# An antibody Fv interface with a bacterial sigma-70 factor

The target is a bacterial RNA polymerase sigma-70 factor, possibly a single domain of it.

Target sequence: MNKQITFIDIVKRHRGILYKVITMYCTNDDDKKDLEQEILIQIWKSLSSYNDSYAITTWLYRISMNVAISHYRKTFKKKVTLYD

Starting Fv, numbered sequentially along each chain: VH: EVKLEESGGGLVQPGGSMKLSCAASGFALRIMLVDWVRQSPEKGLEWVAEIDLKANGGATNYAESVKGRFTISRDDSRSVVYLQMNNLKPEDTGIYYCTGFGLAYWGQGTTLTVSS VL: DIVLTQSPASLAVSLGQRATISCRASESLLYNGNNQLNWFQQKAGQPPKFLIYAASKLFSGVPARFSGSGSGTDFSLIIHPVEEDDTAVYFCQQSASDTLTFGGGTKLEIK

This is the structural model for those sequences.
């Protein structure tokens, strides 16, 4: 119960960080939705390991960027393969 | 954002059955704890049932007044949660809300009326 | 089941004043160091809206004029200053037990 409330409270408060990262790496709406879902899932999985000694905004940014970079590499790796 | 939309309410006779649906959007349902809550003038707000994430074992829990008659289930691939209601009684009458993330988000509700 | 008793059943408060709504639990709501008590607002014709969790933590997007206090069995929702938009029924709700329960509600009217 509390983990669920805590998760959605954090996401709602800091959604601007997620959106900023998503728009850096995606231009169409379908890719943005896919990336957003991947970011949200990773935040959920990582919530129990969050350490209060770090700023929440820094932690969210790191997770969001790591997911976005991995998503970008998969996307462009596929395109390069198709065009070669 | 999180959107929850209930459907399937209506009029049913005592002893009848009804299945409610809750369609979730805006977040992946598979990370959402879902509860059904009902409301009536006579009993106020009354928690009905809960289903946990499949990743946590998918445990279900029920209010004593509905145990054995109601079954909550989830289909994460279709982003829908169900509430199967059997052997309905007049006291089951009310507005049924689907809720997510530990009652943080609520749908608009669907009305069930159990009457002869 | 844990019984939640709200008082008063209704109150009328002038604009800008302080509203205090009480919730008493039949047993302690303290679990793992946290009070498992939430507050909701319900306006006519709408579903309940989440306000406060863990007795005192304000949910994102809820105005700072809402606050919660209390521990164990005695809790309060405080609205200060009261605005016209605050006309609603307020409910406490506990998650200390596996079987969730709500208070009977308190109707707030603005004079």
């Amino acid at each position: 119960m509390n983990k669920q409330i805590t998760f959605i409270d954090i996401v709602k408060r800091h959604r601007g960080i997620l959106y900023k990262v998503i728009t850096m790496y995606c231009t169409n709406d379908d890719d943005k939705k896919d990336l957003e879902q991947e970011i949200l899932i990773q935040i959920w999985k990582s919530l129990s390991s969050y350490n209060d000694s770090y700023a929440i905004t820094t932690w969210l940014y790191r997770i969001s960027m790591n997911v976005a970079i991995s998503h970008y590499r998969k996307t462009f790796k596929k395109k390069v393969t198709l065009y070669d | 954002e999180v959107k929850l939309e209930e459907s399937g309410g209506g009029l049913v006779q005592p002893g009848g059955s009804m299945k409610l649906s809750c369609a979730a959007s805006g977040f992946a349902l598979r990370i959402m704890l879902v509860d059904w809550v009902r409301q009536s003038p006579e009993k106020g707000l009354e928690w009905v049932a809960e289903i946990d994430l499949k990743a946590n074992g998918g445990a279900t829990n029920y209010a004593e007044s509905v145990k054995g008659r109601f079954t909550i289930s989830r289909d994460d691939s279709r982003s829908v949660v169900y509430l199967q209601m059997n052997n309905l009684k007049p006291e089951d009458t009310g507005i049924y809300y689907c809720t997510g993330f530990g009652l943080a988000y609520w749908g608009q509700g669907t009305t069930l009326t159990v009457s002869s | 089941d844990i019984v939640l008793t709200q008082s008063p059943a209704s109150l009328a408060v002038s604009l800008g004043q302080r509203a205090t709504i009480s919730c008493r639990a039949s047993e302690s709501l303290l679990y793992n160091g946290n009070n498992q008590l939430n507050w909701f607002q319900q306006k006519a014709g709408q579903p309940p809206k989440f306000l406060i969790y863990a007795a005192s933590k304000l949910f994102s997007g809820v105005p700072a004029r809402f606050s919660g206090s209390g521990s164990g069995t005695d809790f309060s929702l405080i609205i200060h200053p009261v605005e016209e938009d605050d006309t609603a029924v307020y409910f406490c709700q506990q998650s200390a037990s596996d079987t969730l329960t709500f208070g009977g509600g308190t109707k707030l009217e603005i004079k």

All structures and binding effects described here, however plausible, are computed predictions rather than measurements.

## The heavy-chain loops

The first candidate combines heavy-chain Ala28→Pro and Ala104→Thr, and predicted binding is improved. In CDR-H1, Ala28 only grazes target Gln37, whereas proline packs against Gln37 and Ile41. In CDR-H3, threonine turns a marginal contact with target Ile8 into packing on Ile5 and Ile8. Either larger side chain may help by covering hydrophobic surface, and both enter the baseline, the best design so far.

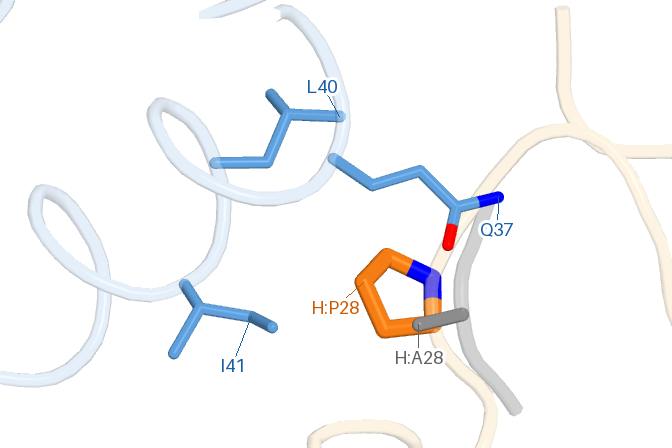
Heavy-chain Ala28→Pro beside target Gln37, Leu40 and Ile41, with the old side chain gray, the new one orange and target residues blue. Only one of the repeated predictions is pictured each time, with dashes for its possible hydrogen bonds; a bond that most other predictions lack is treated as absent in the text.

Heavy-chain Thr104→Val with light-chain Ala96→Val scores above this baseline, and both swaps are kept. Val104 retains the packing on target Ile5 and Ile8 while exchanging a hydroxyl for a methyl, which plausibly suits these nonpolar partners. Light-chain position 96, in CDR-L3, has no steady target contact in either form. Heavy-chain Ile31 also gains packing on target Ile41.

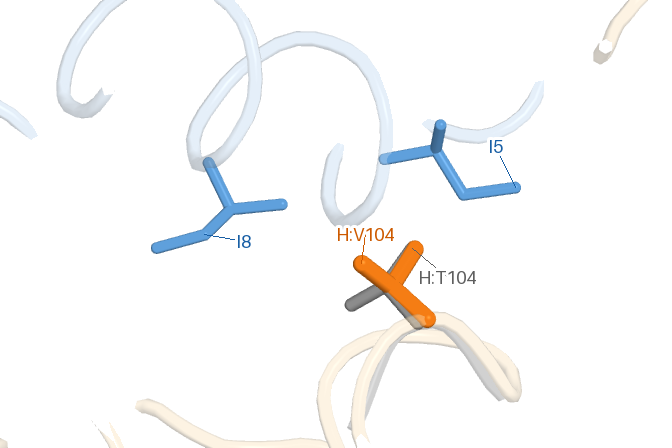
Heavy-chain Thr104→Val beside target Ile5 and Ile8.

Pairing heavy-chain Phe101→Asp with light-chain Tyr53→Thr is predicted to be damaging. Phe101 in CDR-H3 packs on target Gln4, Phe7 and Ile8, while framework Tyr53 packs on target Ile5 and Asp9 and hydrogen-bonds to the latter. Without these rings the Fv adopts another pose: Asp101 forms a salt bridge with target Arg62 and a hydrogen bond with Asn66, and Thr53 brushes target Met24. These contacts apparently cannot replace the aromatic packing.

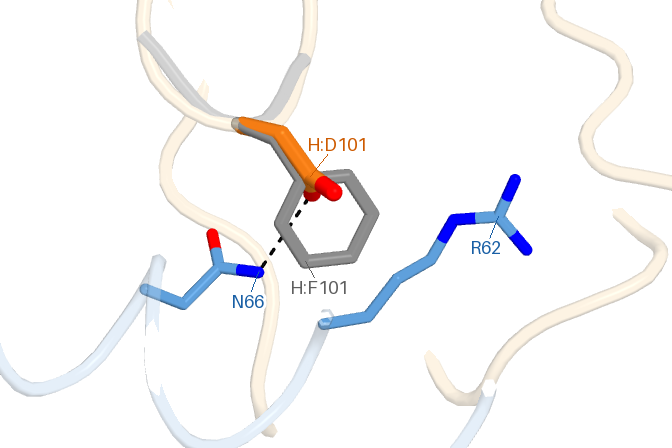
Heavy-chain Phe101→Asp near target Arg62 and Asn66, with the old binder laid onto the new pose.

With heavy-chain Ala55→Glu and Gly102→Ser, the modelled interaction gets stronger. Ala55 in CDR-H2 has no persistent contact, but glutamate hydrogen-bonds to target Trp44, whose indole NH is a natural donor. Gly102 merely skims target Asn2, Gln4 and Ile5, whereas serine packs on Ile5. Either gain may outweigh the accompanying loss of heavy-chain Ile31's contact with target Ile41. Both swaps join the baseline.

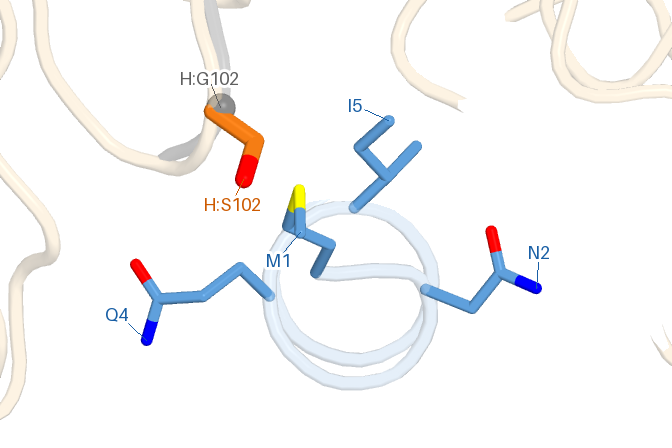
Heavy-chain Gly102→Ser beside target Met1, Asn2, Gln4 and Ile5.

Heavy-chain Phe101→Ser, made alone, scores far below the baseline. The packing on target Gln4, Phe7 and Ile8 disappears, and the Fv shifts to a pose in which serine hydrogen-bonds to target Asn66. Both small polar replacements thus coincide with a changed pose, suggesting that the phenyl ring anchors the Fv on this hydrophobic patch.

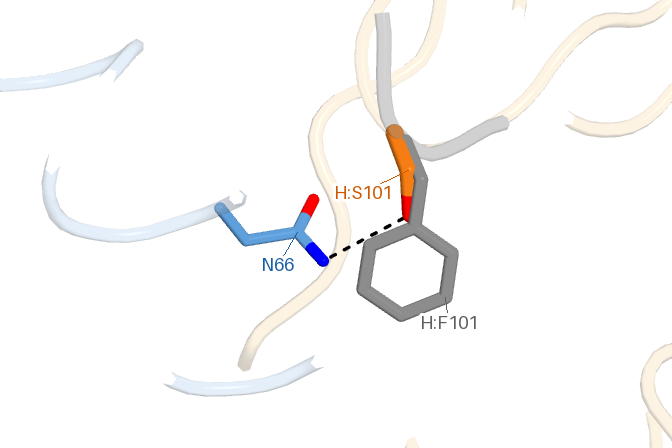
Heavy-chain Phe101→Ser near target Asn66, with the old binder laid onto the new pose.

When heavy-chain Ser102→Gly accompanies light-chain Asp98→Lys, predicted binding is sharply reduced. Serine's packing on target Ile5 gives way to glancing contacts with Gln4 and Ile5, and glycine may also loosen the loop. Light-chain position 98 in CDR-L3 makes no steady contact either way, but its charge reversal could contribute.

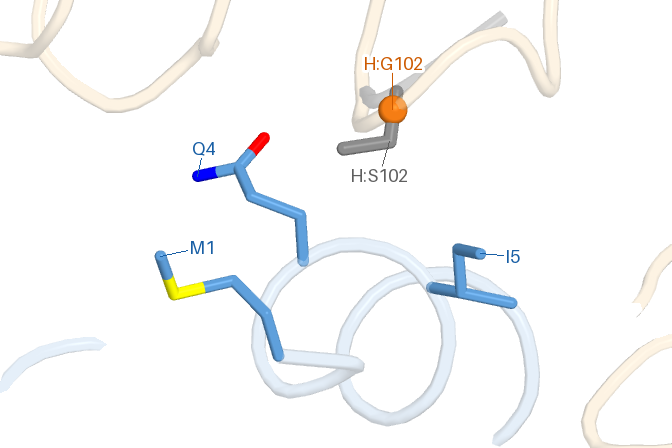
Heavy-chain Ser102→Gly beside target Met1, Gln4 and Ile5.

Heavy-chain Ile31→Met and Leu53→Ile are predicted to be tolerated, with no clear gain, and are not retained. Methionine preserves the backbone hydrogen bond to target Gln4 and the packing on Phe7 and Trp44, and extends to Leu40 and Ile41. However, heavy-chain Pro28 loses those same partners, and heavy-chain Phe27 loses target Val11, so contacts seem simply redistributed within CDR-H1. Ile53 in CDR-H2 packs on target Trp44 as leucine does.

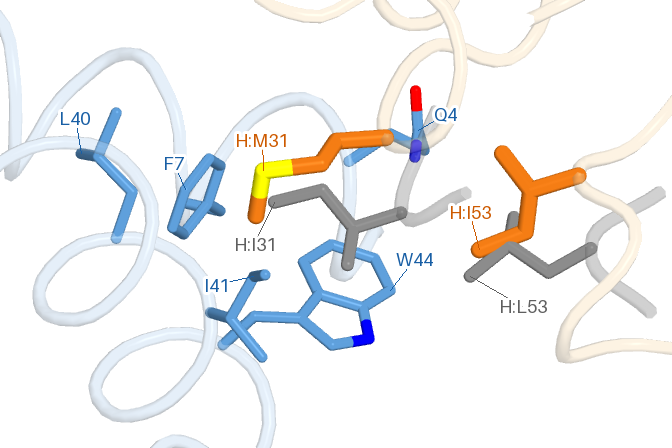
Heavy-chain Ile31→Met and Leu53→Ile among target Gln4, Phe7, Leu40, Ile41 and Trp44.

## CDR-L2, CDR-H1 and their surroundings

The candidate carrying light-chain Asn38→Phe and Ser60→Thr is inferior by the score. Phe38 in CDR-L1 packs on target Ile5, which asparagine scarcely reaches, and heavy-chain Glu1 gains a salt bridge with target Arg15. In CDR-L2, Thr60 keeps serine's packing on target Lys12 and Arg13 and its backbone hydrogen bond to Asp9, but loses that to Lys12. Light-chain Leu58 also loses its backbone bond to target Arg13. Branching at position 60 may disturb this close fit, although the added ring could be responsible.

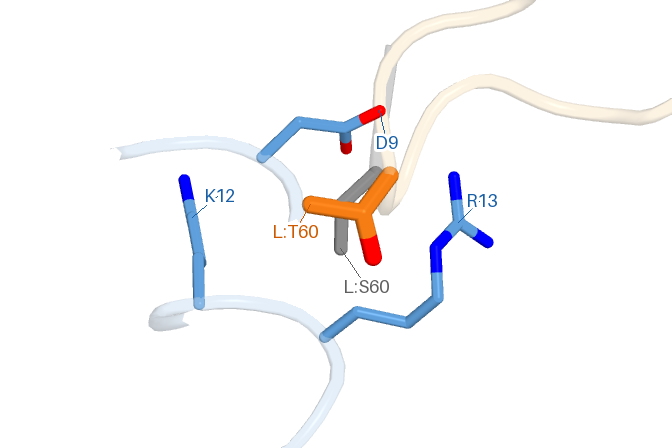
Light-chain Ser60→Thr beside target Asp9, Lys12 and Arg13.

Light-chain Phe59→Arg with Ser95→Met is predicted to be severely damaging. Phe59 in CDR-L2 lies against target Ile8, Asp9 and Lys12, while Ser95 in CDR-L3 has no stable contact. The candidate cannot be placed reliably on the target, so its contacts are unknown. Replacing a nonpolar ring with a positive charge near target Lys12 is a plausible cause.

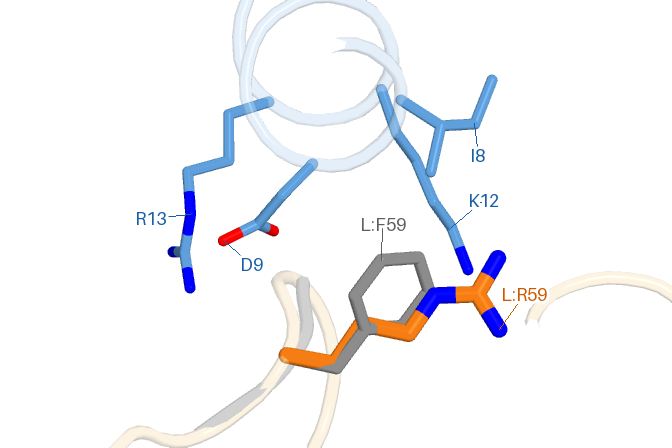
Light-chain Phe59→Arg near target Ile8, Asp9, Lys12 and Arg13, with the variant laid onto the earlier design's pose.

After heavy-chain Pro28→Ala and Ile31→Val, the modelled interaction gets weaker. Baseline Pro28 packs on target Gln37, Leu40 and Ile41; alanine packs only on Ile41, though it adds a backbone hydrogen bond to Gln37. Valine keeps isoleucine's backbone bond to target Gln4 and its packing on Trp44, but no longer reaches Phe7. Shrinking both residues probably leaves too much hydrophobic surface uncovered.

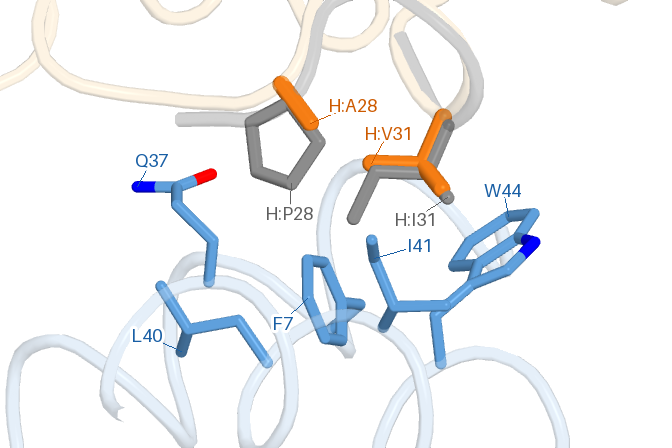
Heavy-chain Ile31→Val and Pro28→Ala among target Phe7, Gln37, Leu40, Ile41 and Trp44.

Heavy-chain Ile31→Met, now paired with light-chain Phe59→Tyr, scores far below the baseline. Methionine again reaches target Leu40 and Ile41, with the same losses at heavy-chain Phe27 and Pro28. Tyrosine retains packing on target Asp9 and Lys12 but loses Ile8. Because Met31 appears earlier in a neutral candidate, suspicion falls on Tyr59, whose hydroxyl may fit poorly beside the isoleucine.

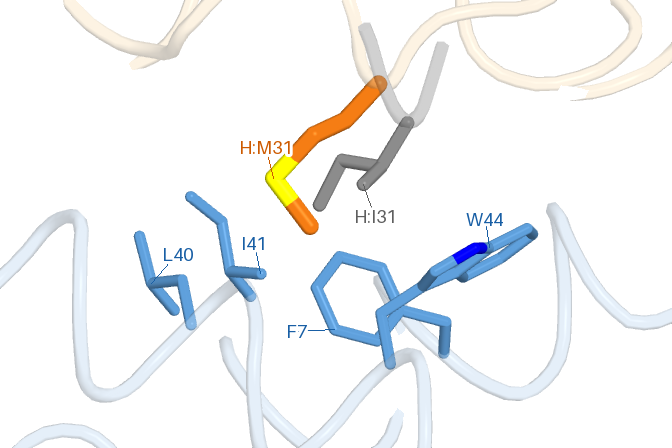
Heavy-chain Ile31→Met beside target Phe7, Leu40, Ile41 and Trp44.

For heavy-chain Phe27→Val with light-chain Tyr53→Met, predicted binding is greatly reduced. Phe27 spans target Phe7, Ile8, Val11 and Leu40, and Tyr53 covers target Ile5 and Asp9. Valine is much smaller than phenylalanine, and methionine lacks the hydroxyl suited to bonding with Asp9. No dependable pose emerges, and either missing ring could account for this.

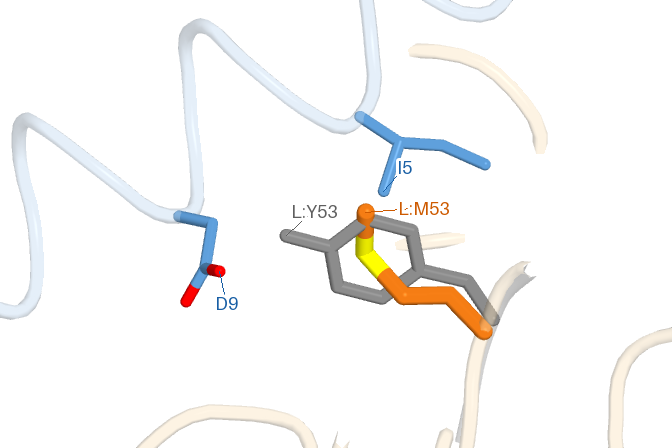
Light-chain Tyr53→Met near target Ile5 and Asp9, with the variant laid onto the earlier design's pose.

## The rim of the interface and CDR-H1

Heavy-chain Gly58→Tyr and light-chain Val96→Leu leave predicted binding essentially unchanged. Neither site, in CDR-H2 and CDR-L3 respectively, steadily touches the target before or after, so the extra bulk presumably finds nothing to engage. The baseline stands.

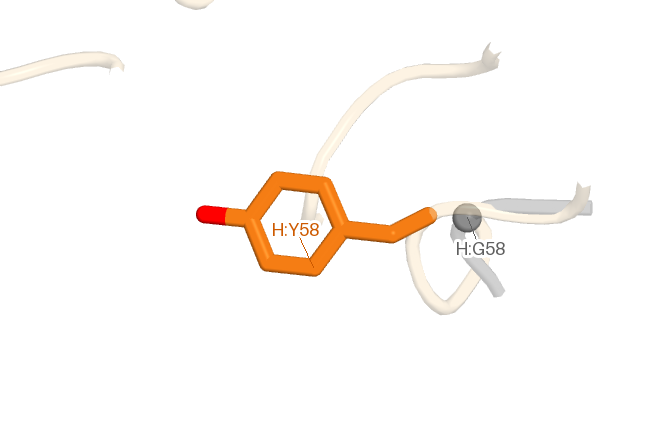
Heavy-chain Gly58→Tyr, with no target residue close enough to draw.

Heavy-chain Pro28→Leu with Arg30→Pro scores about level with the baseline and is set aside. Pro28's packing on target Gln37, Leu40 and Ile41 vanishes, as does Arg30's on Ile41, and neither replacement makes a steady contact. Heavy-chain Val104 also loses target Ile8. Removing arginine's positive charge from beside target Lys45 may compensate, or this edge of the loop may be adaptable.

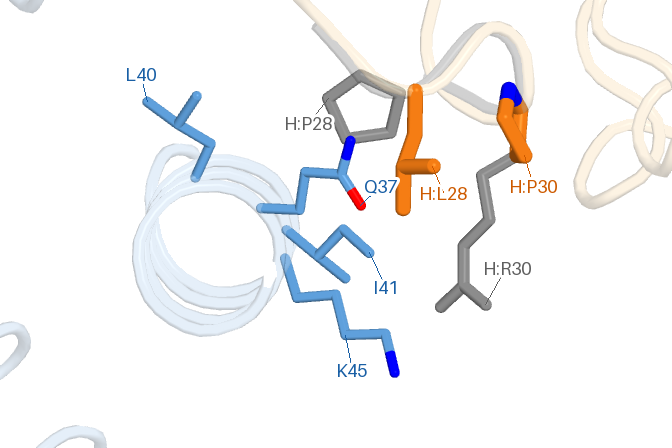
Heavy-chain Pro28→Leu and Arg30→Pro near target Gln37, Leu40, Ile41 and Lys45.

The single swap heavy-chain Phe27→Tyr is predicted to be tolerated, without displacing the baseline. Tyrosine packs on the same target residues, Phe7, Ile8, Val11 and Leu40, although heavy-chain Val104 again loses Ile8. This site appears to accept either ring.

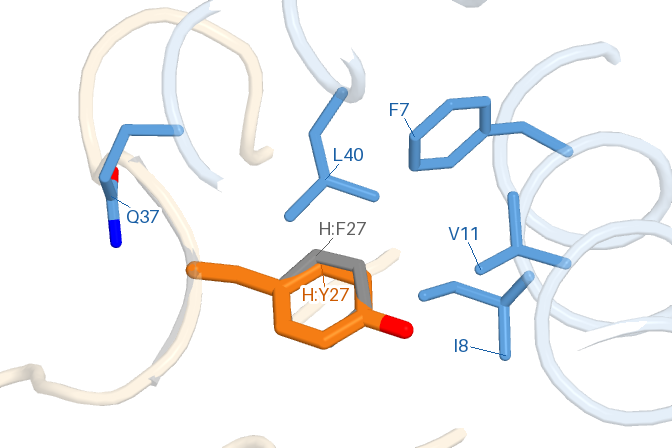
Heavy-chain Phe27→Tyr among target Phe7, Ile8, Val11, Gln37 and Leu40.

Light-chain Tyr31→Lys, in CDR-L1, is predicted to be advantageous and is kept. Neither residue touches the target steadily, so direct contacts do not explain the result. Light-chain Ala54 gains packing on target Met1, which may reflect an indirect adjustment.

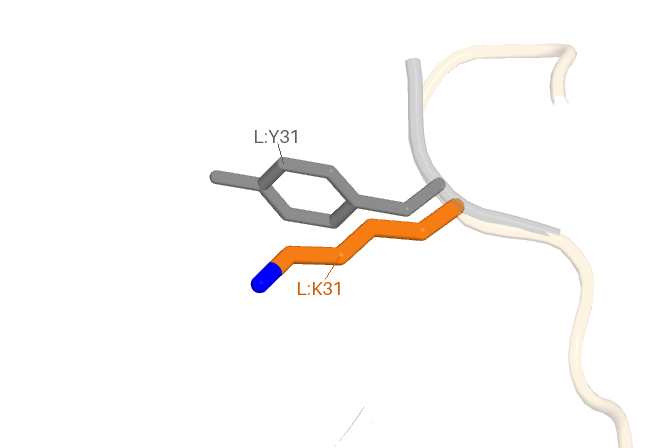
Light-chain Tyr31→Lys, with no target residue close enough to draw.

## The interface as a whole

This last candidate is the best overall, scoring far above the starting Fv with a confidently predicted interface. It carries heavy-chain Ala28→Pro, Ala55→Glu, Gly102→Ser and Ala104→Val, and light-chain Tyr31→Lys and Ala96→Val.

Final Fv: VH: EVKLEESGGGLVQPGGSMKLSCAASGFPLRIMLVDWVRQSPEKGLEWVAEIDLKENGGATNYAESVKGRFTISRDDSRSVVYLQMNNLKPEDTGIYYCTGFSLVYWGQGTTLTVSS VL: DIVLTQSPASLAVSLGQRATISCRASESLLKNGNNQLNWFQQKAGQPPKFLIYAASKLFSGVPARFSGSGSGTDFSLIIHPVEEDDTAVYFCQQSVSDTLTFGGGTKLEIK

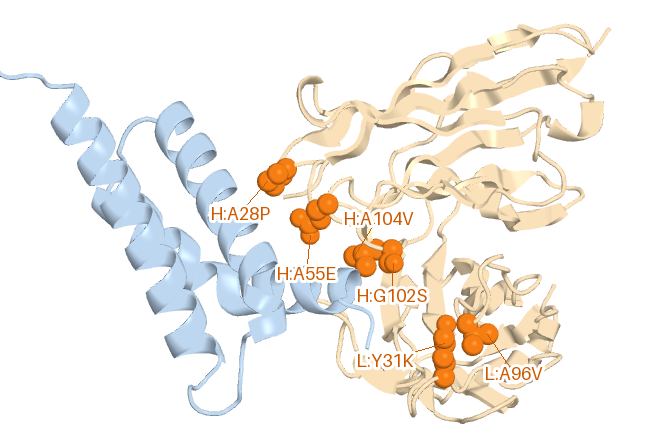
The final complex, with the target pale blue, the binder pale orange and side chains that differ from the start as orange spheres.

The predictions favor aromatic cover for the target helix bearing Ile5, Phe7, Ile8 and Val11. Heavy-chain Phe101 has the clearest support, and heavy-chain position 27 accepts phenylalanine or tyrosine. Evidence from paired swaps also favors light-chain Phe59 against target Ile8 and light-chain Tyr53 bonded to target Asp9.

Around these rings, the models favor compact residues that fill gaps. On the heavy chain, Val104 covers target Ile5 and Ile8, and Ser102 packs on Ile5 and, in the final model, hydrogen-bonds to Asn2. Isoleucine or methionine at heavy-chain 31 reaches target Phe7 and Trp44, while heavy-chain Glu55 offers that tryptophan a hydrogen bond. Heavy-chain Pro28 suits target Gln37, Leu40 and Ile41 but is not indispensable. Light-chain Ser60 fits closely against target Asp9, Lys12 and Arg13.

The predictions disfavor small polar residues at heavy-chain 101 and, less certainly, removing the rings at heavy-chain 27 or light-chain 53, adding charge or a hydroxyl at light-chain 59, or shrinking heavy-chain 28 and 31 together. They favor new contacts that leave the aromatic packing and the CDR-L2 backbone hydrogen bonds in place.